User: What surface does this nanobody cover on its target, a DUF2190 family protein from Chloroflexota?

Target: MGYADGHHDSPADTKDRLTRVGSKYRATPTGVADGDNVYLLVDSGGRLITRAQYRAATFKVIDAVAITAGTPATVWTPASGKTVRLLGWALSSTAGAALEFQDSGTPGTVIAQTPLLAAAGVHNSPDIGEGVALAAADNTLELDVTATSTVSGMVFGVEE

Starting nanobody: DVQLVESGGGLVQPGGSLRLSCVASGFRFSRSQMGWVRQAPGKGLEWVSDIYIDGSTDYADSVKGRFAISRDNAKNTLYLQMNRLKPEDTAVYYCARHSIDIDEGGNTEEIIAGQGTQVTVSS

Backbone model:
Amino acid sequence: MGYADGHHDSPADTKDRLTRVGSKYRATPTGVADGDNVYLLVDSGGRLITRAQYRAATFKVIDAVAITAGTPATVWTPASGKTVRLLGWALSSTAGAALEFQDSGTPGTVIAQTPLLAAAGVHNSPDIGEGVALAAADNTLELDVTATSTVSGMVFGVEE
Amino acid sequence: DVQLVESGGGLVQPGGSLRLSCVASGFRFSRSQMGWVRQAPGKGLEWVSDIYIDGSTDYADSVKGRFAISRDNAKNTLYLQMNRLKPEDTAVYYCARHSIDIDEGGNTEEIIAGQGTQVTVSS
Repeated sequence: MGYADGHHDSPADTKDRLTRVGSKYRATPTGVADGDNVYLLVDSGGRLITRAQYRAATFKVIDAVAITAGTPATVWTPASGKTVRLLGWALSSTAGAALEFQDSGTPGTVIAQTPLLAAAGVHNSPDIGEGVALAAADNTLELDVTATSTVSGMVFGVEE
Repeated sequence: DVQLVESGGGLVQPGGSLRLSCVASGFRFSRSQMGWVRQAPGKGLEWVSDIYIDGSTDYADSVKGRFAISRDNAKNTLYLQMNRLKPEDTAVYYCARHSIDIDEGGNTEEIIAGQGTQVTVSS
């Protein structure tokens, strides 16, 4: 544990009681093991490096499929042992409707829903953050509509 | 768990009537399209009738005018009134909840059905 090496606003080579917090430039960052100590990293200009962690997304296309209200359509069957996490959608419907996303493990239970539109239109998800996971591995993501409609577009998320 | 329990089948003479019932649980019955399918001995499944969430109905040509589908959402129960029964109506009748699978560009109709109830029309 250190203490301050200098006064506030002192030159770097002045010795006062300061606790220094350093960072390190690395052109090629190295991996770390669990429990390692690590530096805060900076770029060549001394700016702190932060990186959003992106997840590899799965996209499921819906190509102009007529969905009868009350007849859920399975849009995403995950690989065996995987859980679907819904992250968003970009869909259109040909009738005024809301779109209902459902979990096959709890049939008819709506896990996400779009606003009800008065007529044909577009249903794009907002940023829903961490999204919505289905309740168990192997459950399929289903889509229903509140009024019979042809639905087009895509649904996206991850299998985890 | 989705469960569908059919009842009301039996032996009836030609020209007779039966009323089938199906009690549903484990899903939102009032928000589900429901229907009846049947399977005659040695045959595949045959669609009989559907009832939609708006209450409208549809029938196979072979039963139109003789059968009437209805539902009671307060009791989670689906009905099929069968009149003027013919020997050709002999089958196991299944209550069905419909779905489709459209993943990977498919368009596969799927049904979840109960154990069925036997209807036999003979003299």

Expert: It covers the target's strand from Ala73 to Trp76, the preceding loop from Thr68 to Pro72, the nearby Lys60, Ile62 and Val65, and a patch around Glu100 and Pro107. Numbering is sequential along each chain and follows no antibody scheme. All structures and binding changes here are computed predictions, not measurements. Each round edits the template, the best nanobody so far.

User: What does I100F do?

Expert: The binder's Ile100 makes backbone hydrogen bonds with target Pro72 and Thr74 and rests against Ala73. Predicted binding is reduced, so the template stays. The variant cannot be placed reliably, which leaves no contacts to explain the loss.

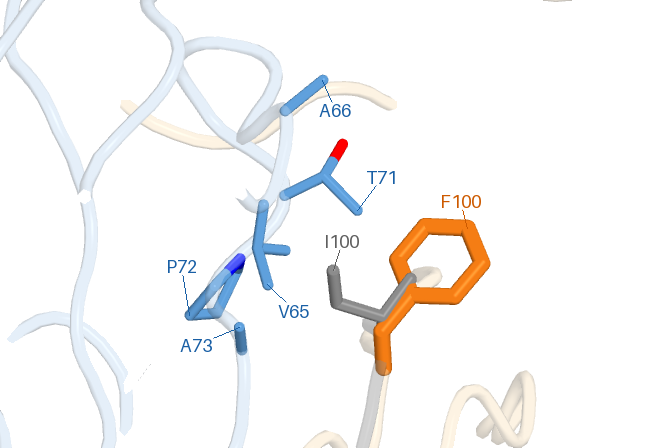
I100F near target Pro72 and Ala73, with the old side chain gray, the new one orange and target residues blue. Here and below, any dashes link polar atoms that lie close in one sampled model; some don't hold up in repeat predictions, and the text doesn't count them.

User: And I102W?

Expert: The binder's Ile102 nestles among target Ile62, Val65, Ala73 and Val75, pairing its backbone with Thr74. The predicted effect is strongly negative. No dependable complex emerges, though tryptophan may fit this hydrophobic patch poorly.

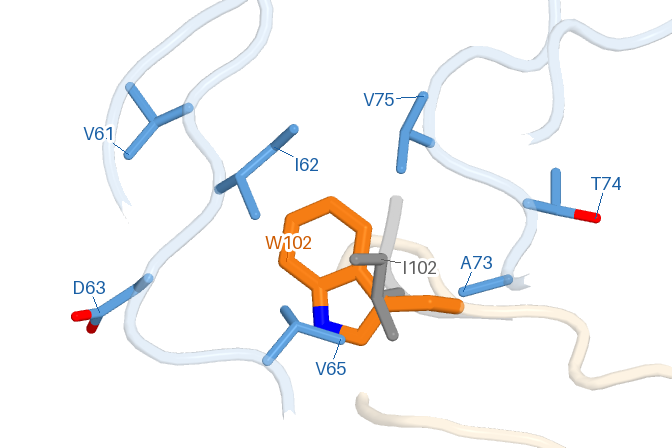
I102W beside target Ile62, Val65, Ala73 and Val75.

User: How does Q33T fare?

Expert: The binder's Gln33 pairs its backbone with target Gly70 and hydrogen-bonds to Thr71. Predicted binding is improved, and the edit enters the template. Threonine keeps both bonds, adds another to the Gly70 backbone and lies against Thr71, while binder Ile53 gains contact with target Gly70. A hydroxyl held close to the main chain probably suits this closely approached loop.

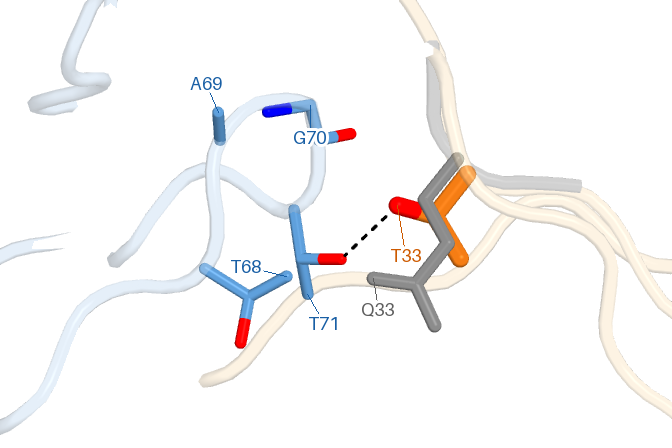
Q33T beside the target loop from Thr68 to Thr71.

User: What about T33P?

Expert: This replaces the threonine bonded to target Gly70 and Thr71. Predicted binding is sharply reduced, and Thr33 stays. The modelled placement is uncertain, but proline has neither a backbone amide hydrogen nor a hydroxyl, so it probably cannot maintain those bonds.

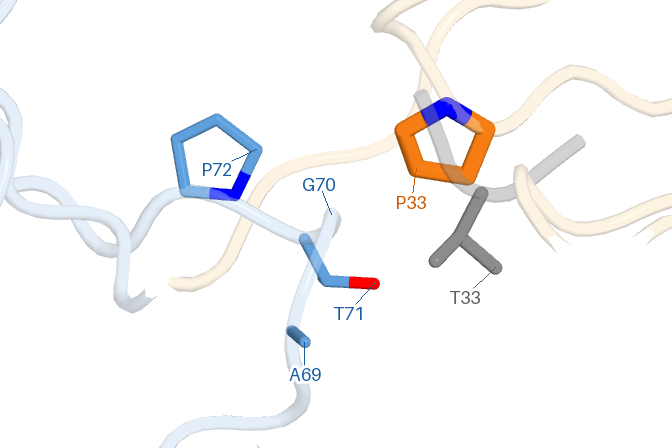
T33P near target Gly70, Thr71 and Pro72.

User: What happens with I102Y?

Expert: The binder's isoleucine covers target Ile62, Val65, Ala73 and Val75. This round has a negative predicted effect. Tyrosine hydrogen-bonds to the backbone of target Val61 and Asp63 but leaves Ala73 and Val75. The new polar bonds apparently do not repay the lost hydrophobic fit.

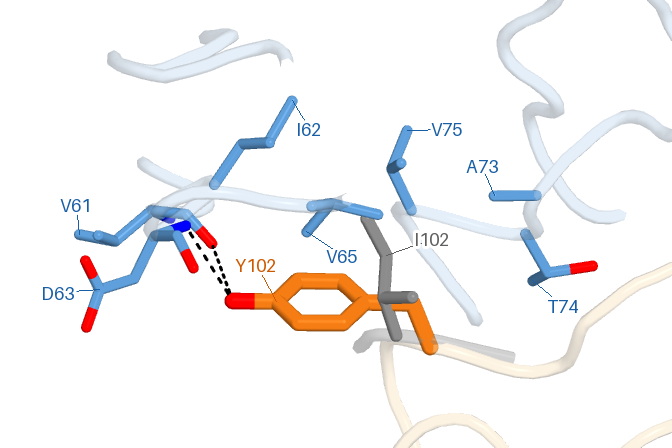
I102Y with target Val61, Ile62, Asp63 and Val65.

User: And T33E?

Expert: The binder's Thr33 bonds to target Gly70 and Thr71 and leans on the latter. With glutamate, predicted binding is greatly reduced. The extra Gly70 bond and the Thr71 packing disappear, as does binder Ile53's contact with target Gly70. The remaining contacts resemble glutamine's, so length may be a problem, perhaps compounded by placing a charge against the loop.

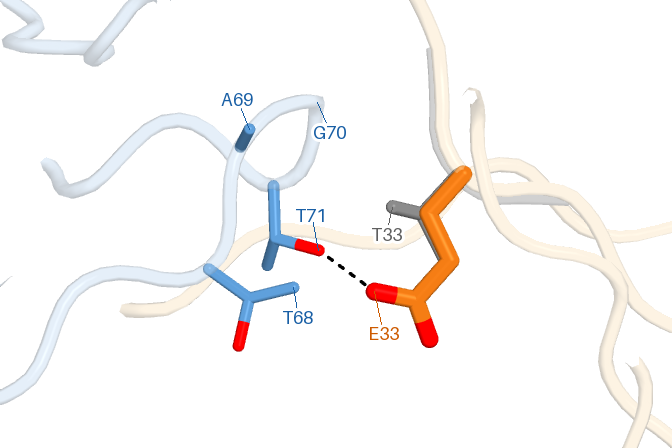
T33E next to target Ala69, Gly70 and Thr71.

User: What does D103Y change?

Expert: The binder's Asp103 forms a salt bridge with target Lys60, touches Val75 and Trp76, and bonds to the backbone of Thr74 and Thr77. Predicted binding is reduced. Tyrosine engages only Val75, and although binder Arg31 gains a salt bridge with target Asp144, binder Asp101 and Ile102 lose some packing. The ring probably disturbs the pairing along the target strand.

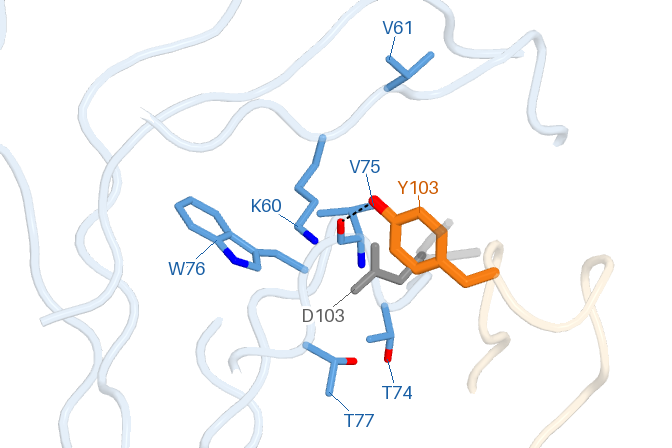
D103Y among target Lys60, Val75, Trp76 and Thr77.

User: How about G26Y?

Expert: The binder's Gly26 only grazes target Pro107. Predicted binding is essentially unchanged, and the template keeps glycine. Tyrosine also just brushes Pro107, suggesting a peripheral position. Binder Thr33 loses its packing against target Thr71 at no evident cost.

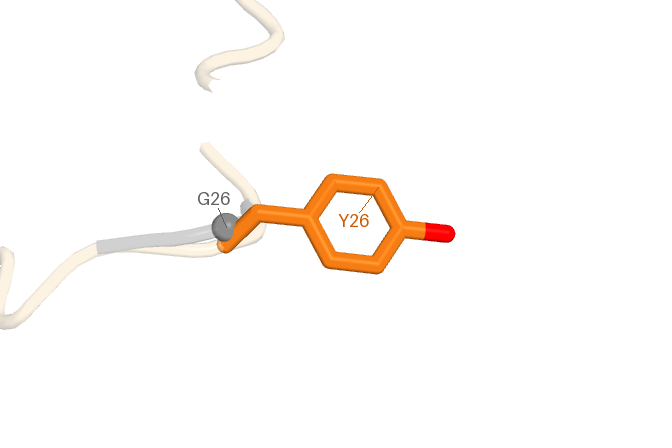
G26Y, with no target residue near enough to draw.

User: And its neighbor, F27L?

Expert: The binder's Phe27 sits against target Pro107. The predicted effect is positive, so Leu27 joins Thr33 in the template. Leucine retains that contact, binder Arg97 gains a salt bridge with target Glu142, and binder Ile100 slips off target Ala73. The smaller side chain may let the nanobody settle differently, making the benefit indirect.

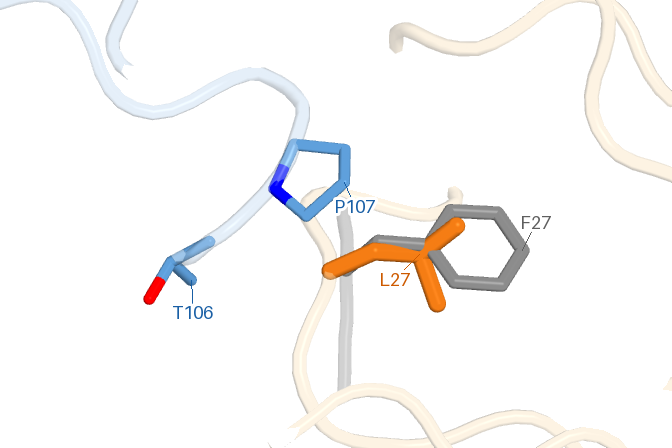
F27L beside target Thr106 and Pro107.

User: What comes of I102S?

Expert: The binder's Ile102 spans the hydrophobic patch from target Ile62 to Val75. Serine reduces predicted binding. It adds a hydrogen bond to the target's Thr74 backbone but touches only Val65 within the patch, and is probably too small and polar to cover it.

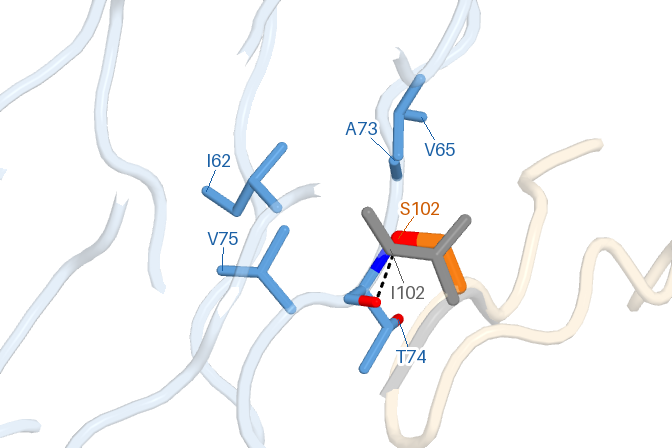
I102S facing target Val65, Ala73 and Thr74.

User: What about I53V?

Expert: The binder's Ile53 lies over target Ala69 and Gly70. The predicted effect is neutral, and isoleucine stays. Valine reaches both residues too, so the extra carbon seems dispensable.

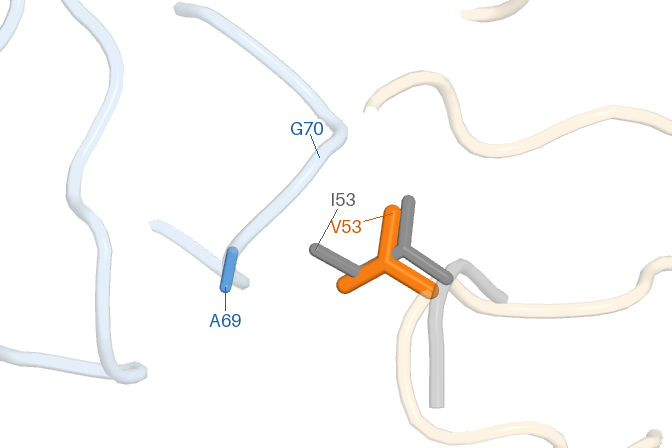
I53V next to target Ala69 and Gly70.

User: How does I102T do?

Expert: The isoleucine again starts in contact with target Ile62, Val65, Ala73 and Val75. Predicted binding is reduced. Like serine, threonine keeps only Val65 of these and adds a bond to the Thr74 backbone. It branches as isoleucine does, which suggests that branching cannot substitute for nonpolar reach.

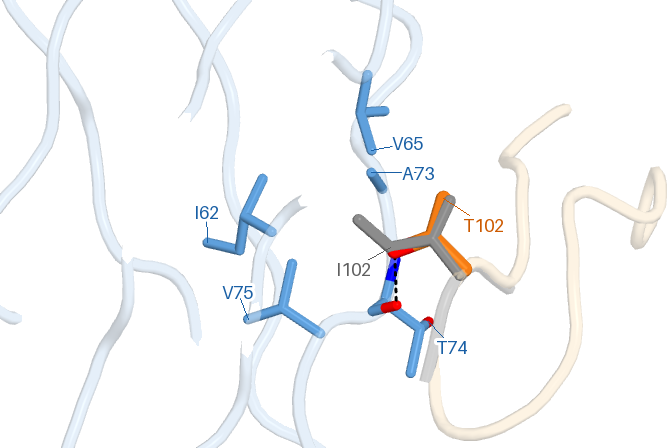
I102T with target Ile62, Val65, Thr74 and Val75.

User: What is the effect of G106K+E109P?

Expert: Neither Gly106 nor Glu109 of the binder has a lasting contact with the target. Predicted binding is improved, and both edits enter the template. The new residues make no steady contact either, so contacts do not explain the gain. Proline might stiffen the binder's loop, or the more positive charge might help, but neither edit can be credited alone.

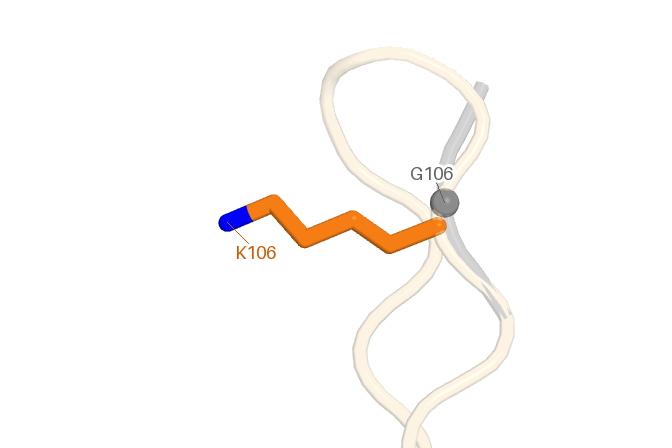
G106K, with no target residue within drawing distance.

User: What does D103Y do on this template?

Expert: The binder's Asp103 still links target Lys60 with the stretch from Thr74 to Thr77. Here the predicted effect is strongly negative. Tyrosine touches target Lys60 and Val75 and bonds to the Val61 backbone, but the Thr74 pairing goes, along with the Lys60 salt bridges from binder positions 103 and 104. Bulk again seems to displace the binder's loop.

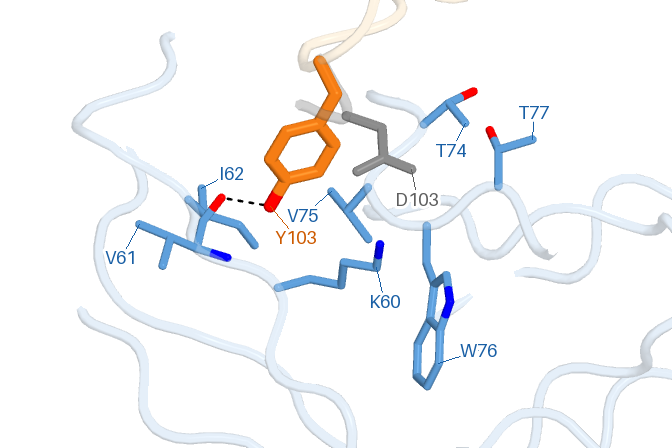
D103Y near target Lys60, Val61, Thr74 and Val75.

User: And D103T?

Expert: This removes the same aspartate, with its salt bridge to target Lys60 and backbone bond to Thr74. Predicted binding is about the same, so Asp103 stays. Threonine preserves the Thr74 pairing and contact with Val75 and Trp76, although both Lys60 salt bridges vanish. Tyrosine's penalty therefore probably owes more to disrupted strand pairing than to lost charge.

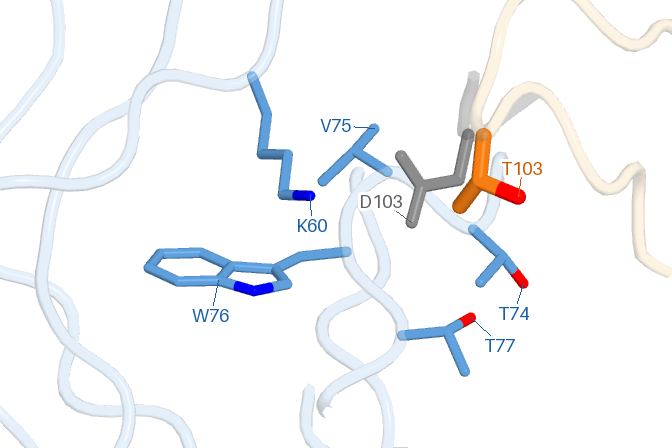
D103T alongside target Lys60, Thr74, Val75 and Trp76.

User: How does I102W fare on this template?

Expert: The binder's Ile102 still meets target Ile62, Val65, Ala73 and Val75. The predicted effect is negative. Tryptophan holds Val65, Ala73 and the Thr74 backbone bond but misses Ile62 and Val75. Despite its size, the flat ring appears to match the patch less well.

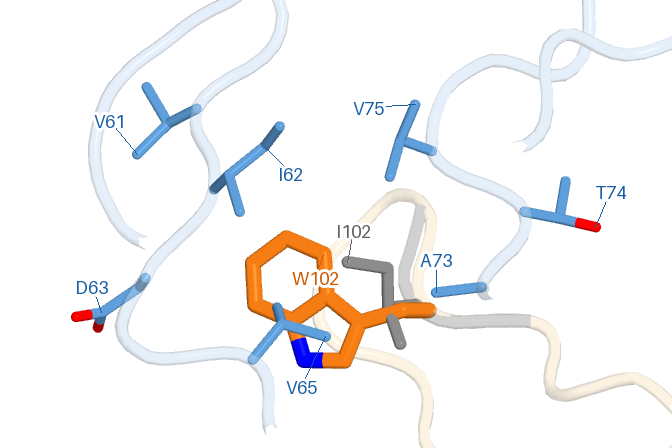
I102W near target Val65, Ala73 and Thr74.

User: What about I100L+D101P?

Expert: The binder's Ile100 pairs with the backbone of target Pro72 and Thr74, and binder Asp101 rests on that threonine. Predicted binding is greatly reduced. Leucine keeps the backbone bonds and binder Ser99 gains a bond to target Thr74, but proline scarcely reaches Thr74, and binder Glu104 loses its bridge to target Lys60. Proline may strain the paired segment, though this round cannot separate the edits.

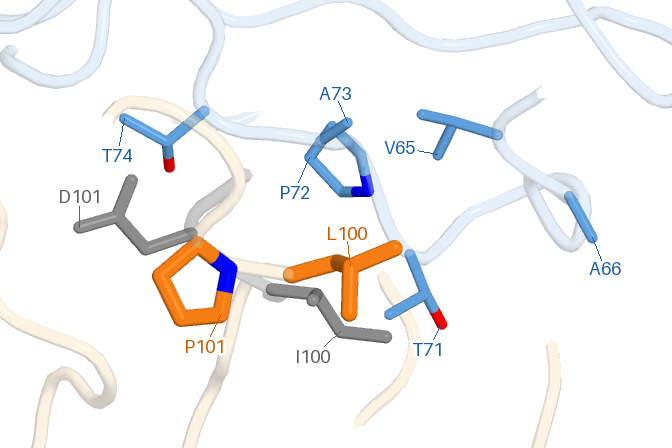
I100L+D101P beside target Pro72, Ala73 and Thr74.

User: Which design comes out best?

Expert: The template carrying F27L+Q33T+G106K+E109P does. Its predicted binding is greatly improved over the start, and its interface is modelled with confidence.

Final nanobody: DVQLVESGGGLVQPGGSLRLSCVASGLRFSRSTMGWVRQAPGKGLEWVSDIYIDGSTDYADSVKGRFAISRDNAKNTLYLQMNRLKPEDTAVYYCARHSIDIDEGKNTPEIIAGQGTQVTVSS

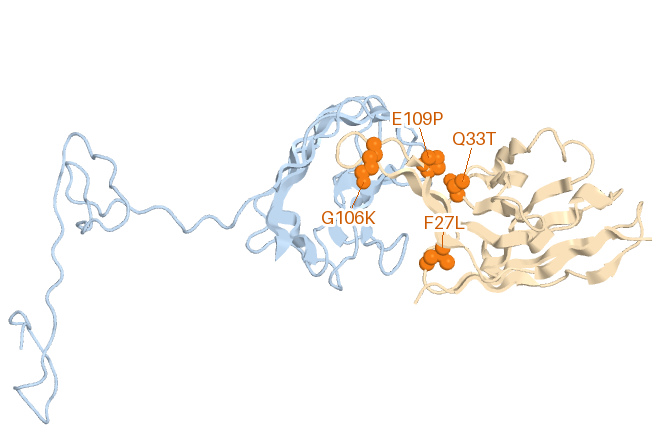
The whole final complex, with the target pale blue, the binder pale orange and side chains that differ from the start as orange spheres.

User: What does this target want from a binder?

Expert: The predictions favor a binder segment, positions 100 to 103, that pairs its backbone with target Pro72 and Thr74. Isoleucine at 102 covers the adjacent hydrophobic patch better than the aromatic or small polar alternatives tried. Position 103 suits a compact residue, aspartate or threonine, and the salt bridges to target Lys60 appear optional.

Elsewhere on the binder, they favor threonine at 33 against target Gly70 and Thr71, isoleucine or valine at 53, and leucine over phenylalanine at 27 against target Pro107. Binder Lys106 and Pro109 are favored as a pair, without steady contact. The predictions argue against aromatic rings at binder positions 100, 102 and 103, proline or glutamate at 33, and the combination I100L+D101P.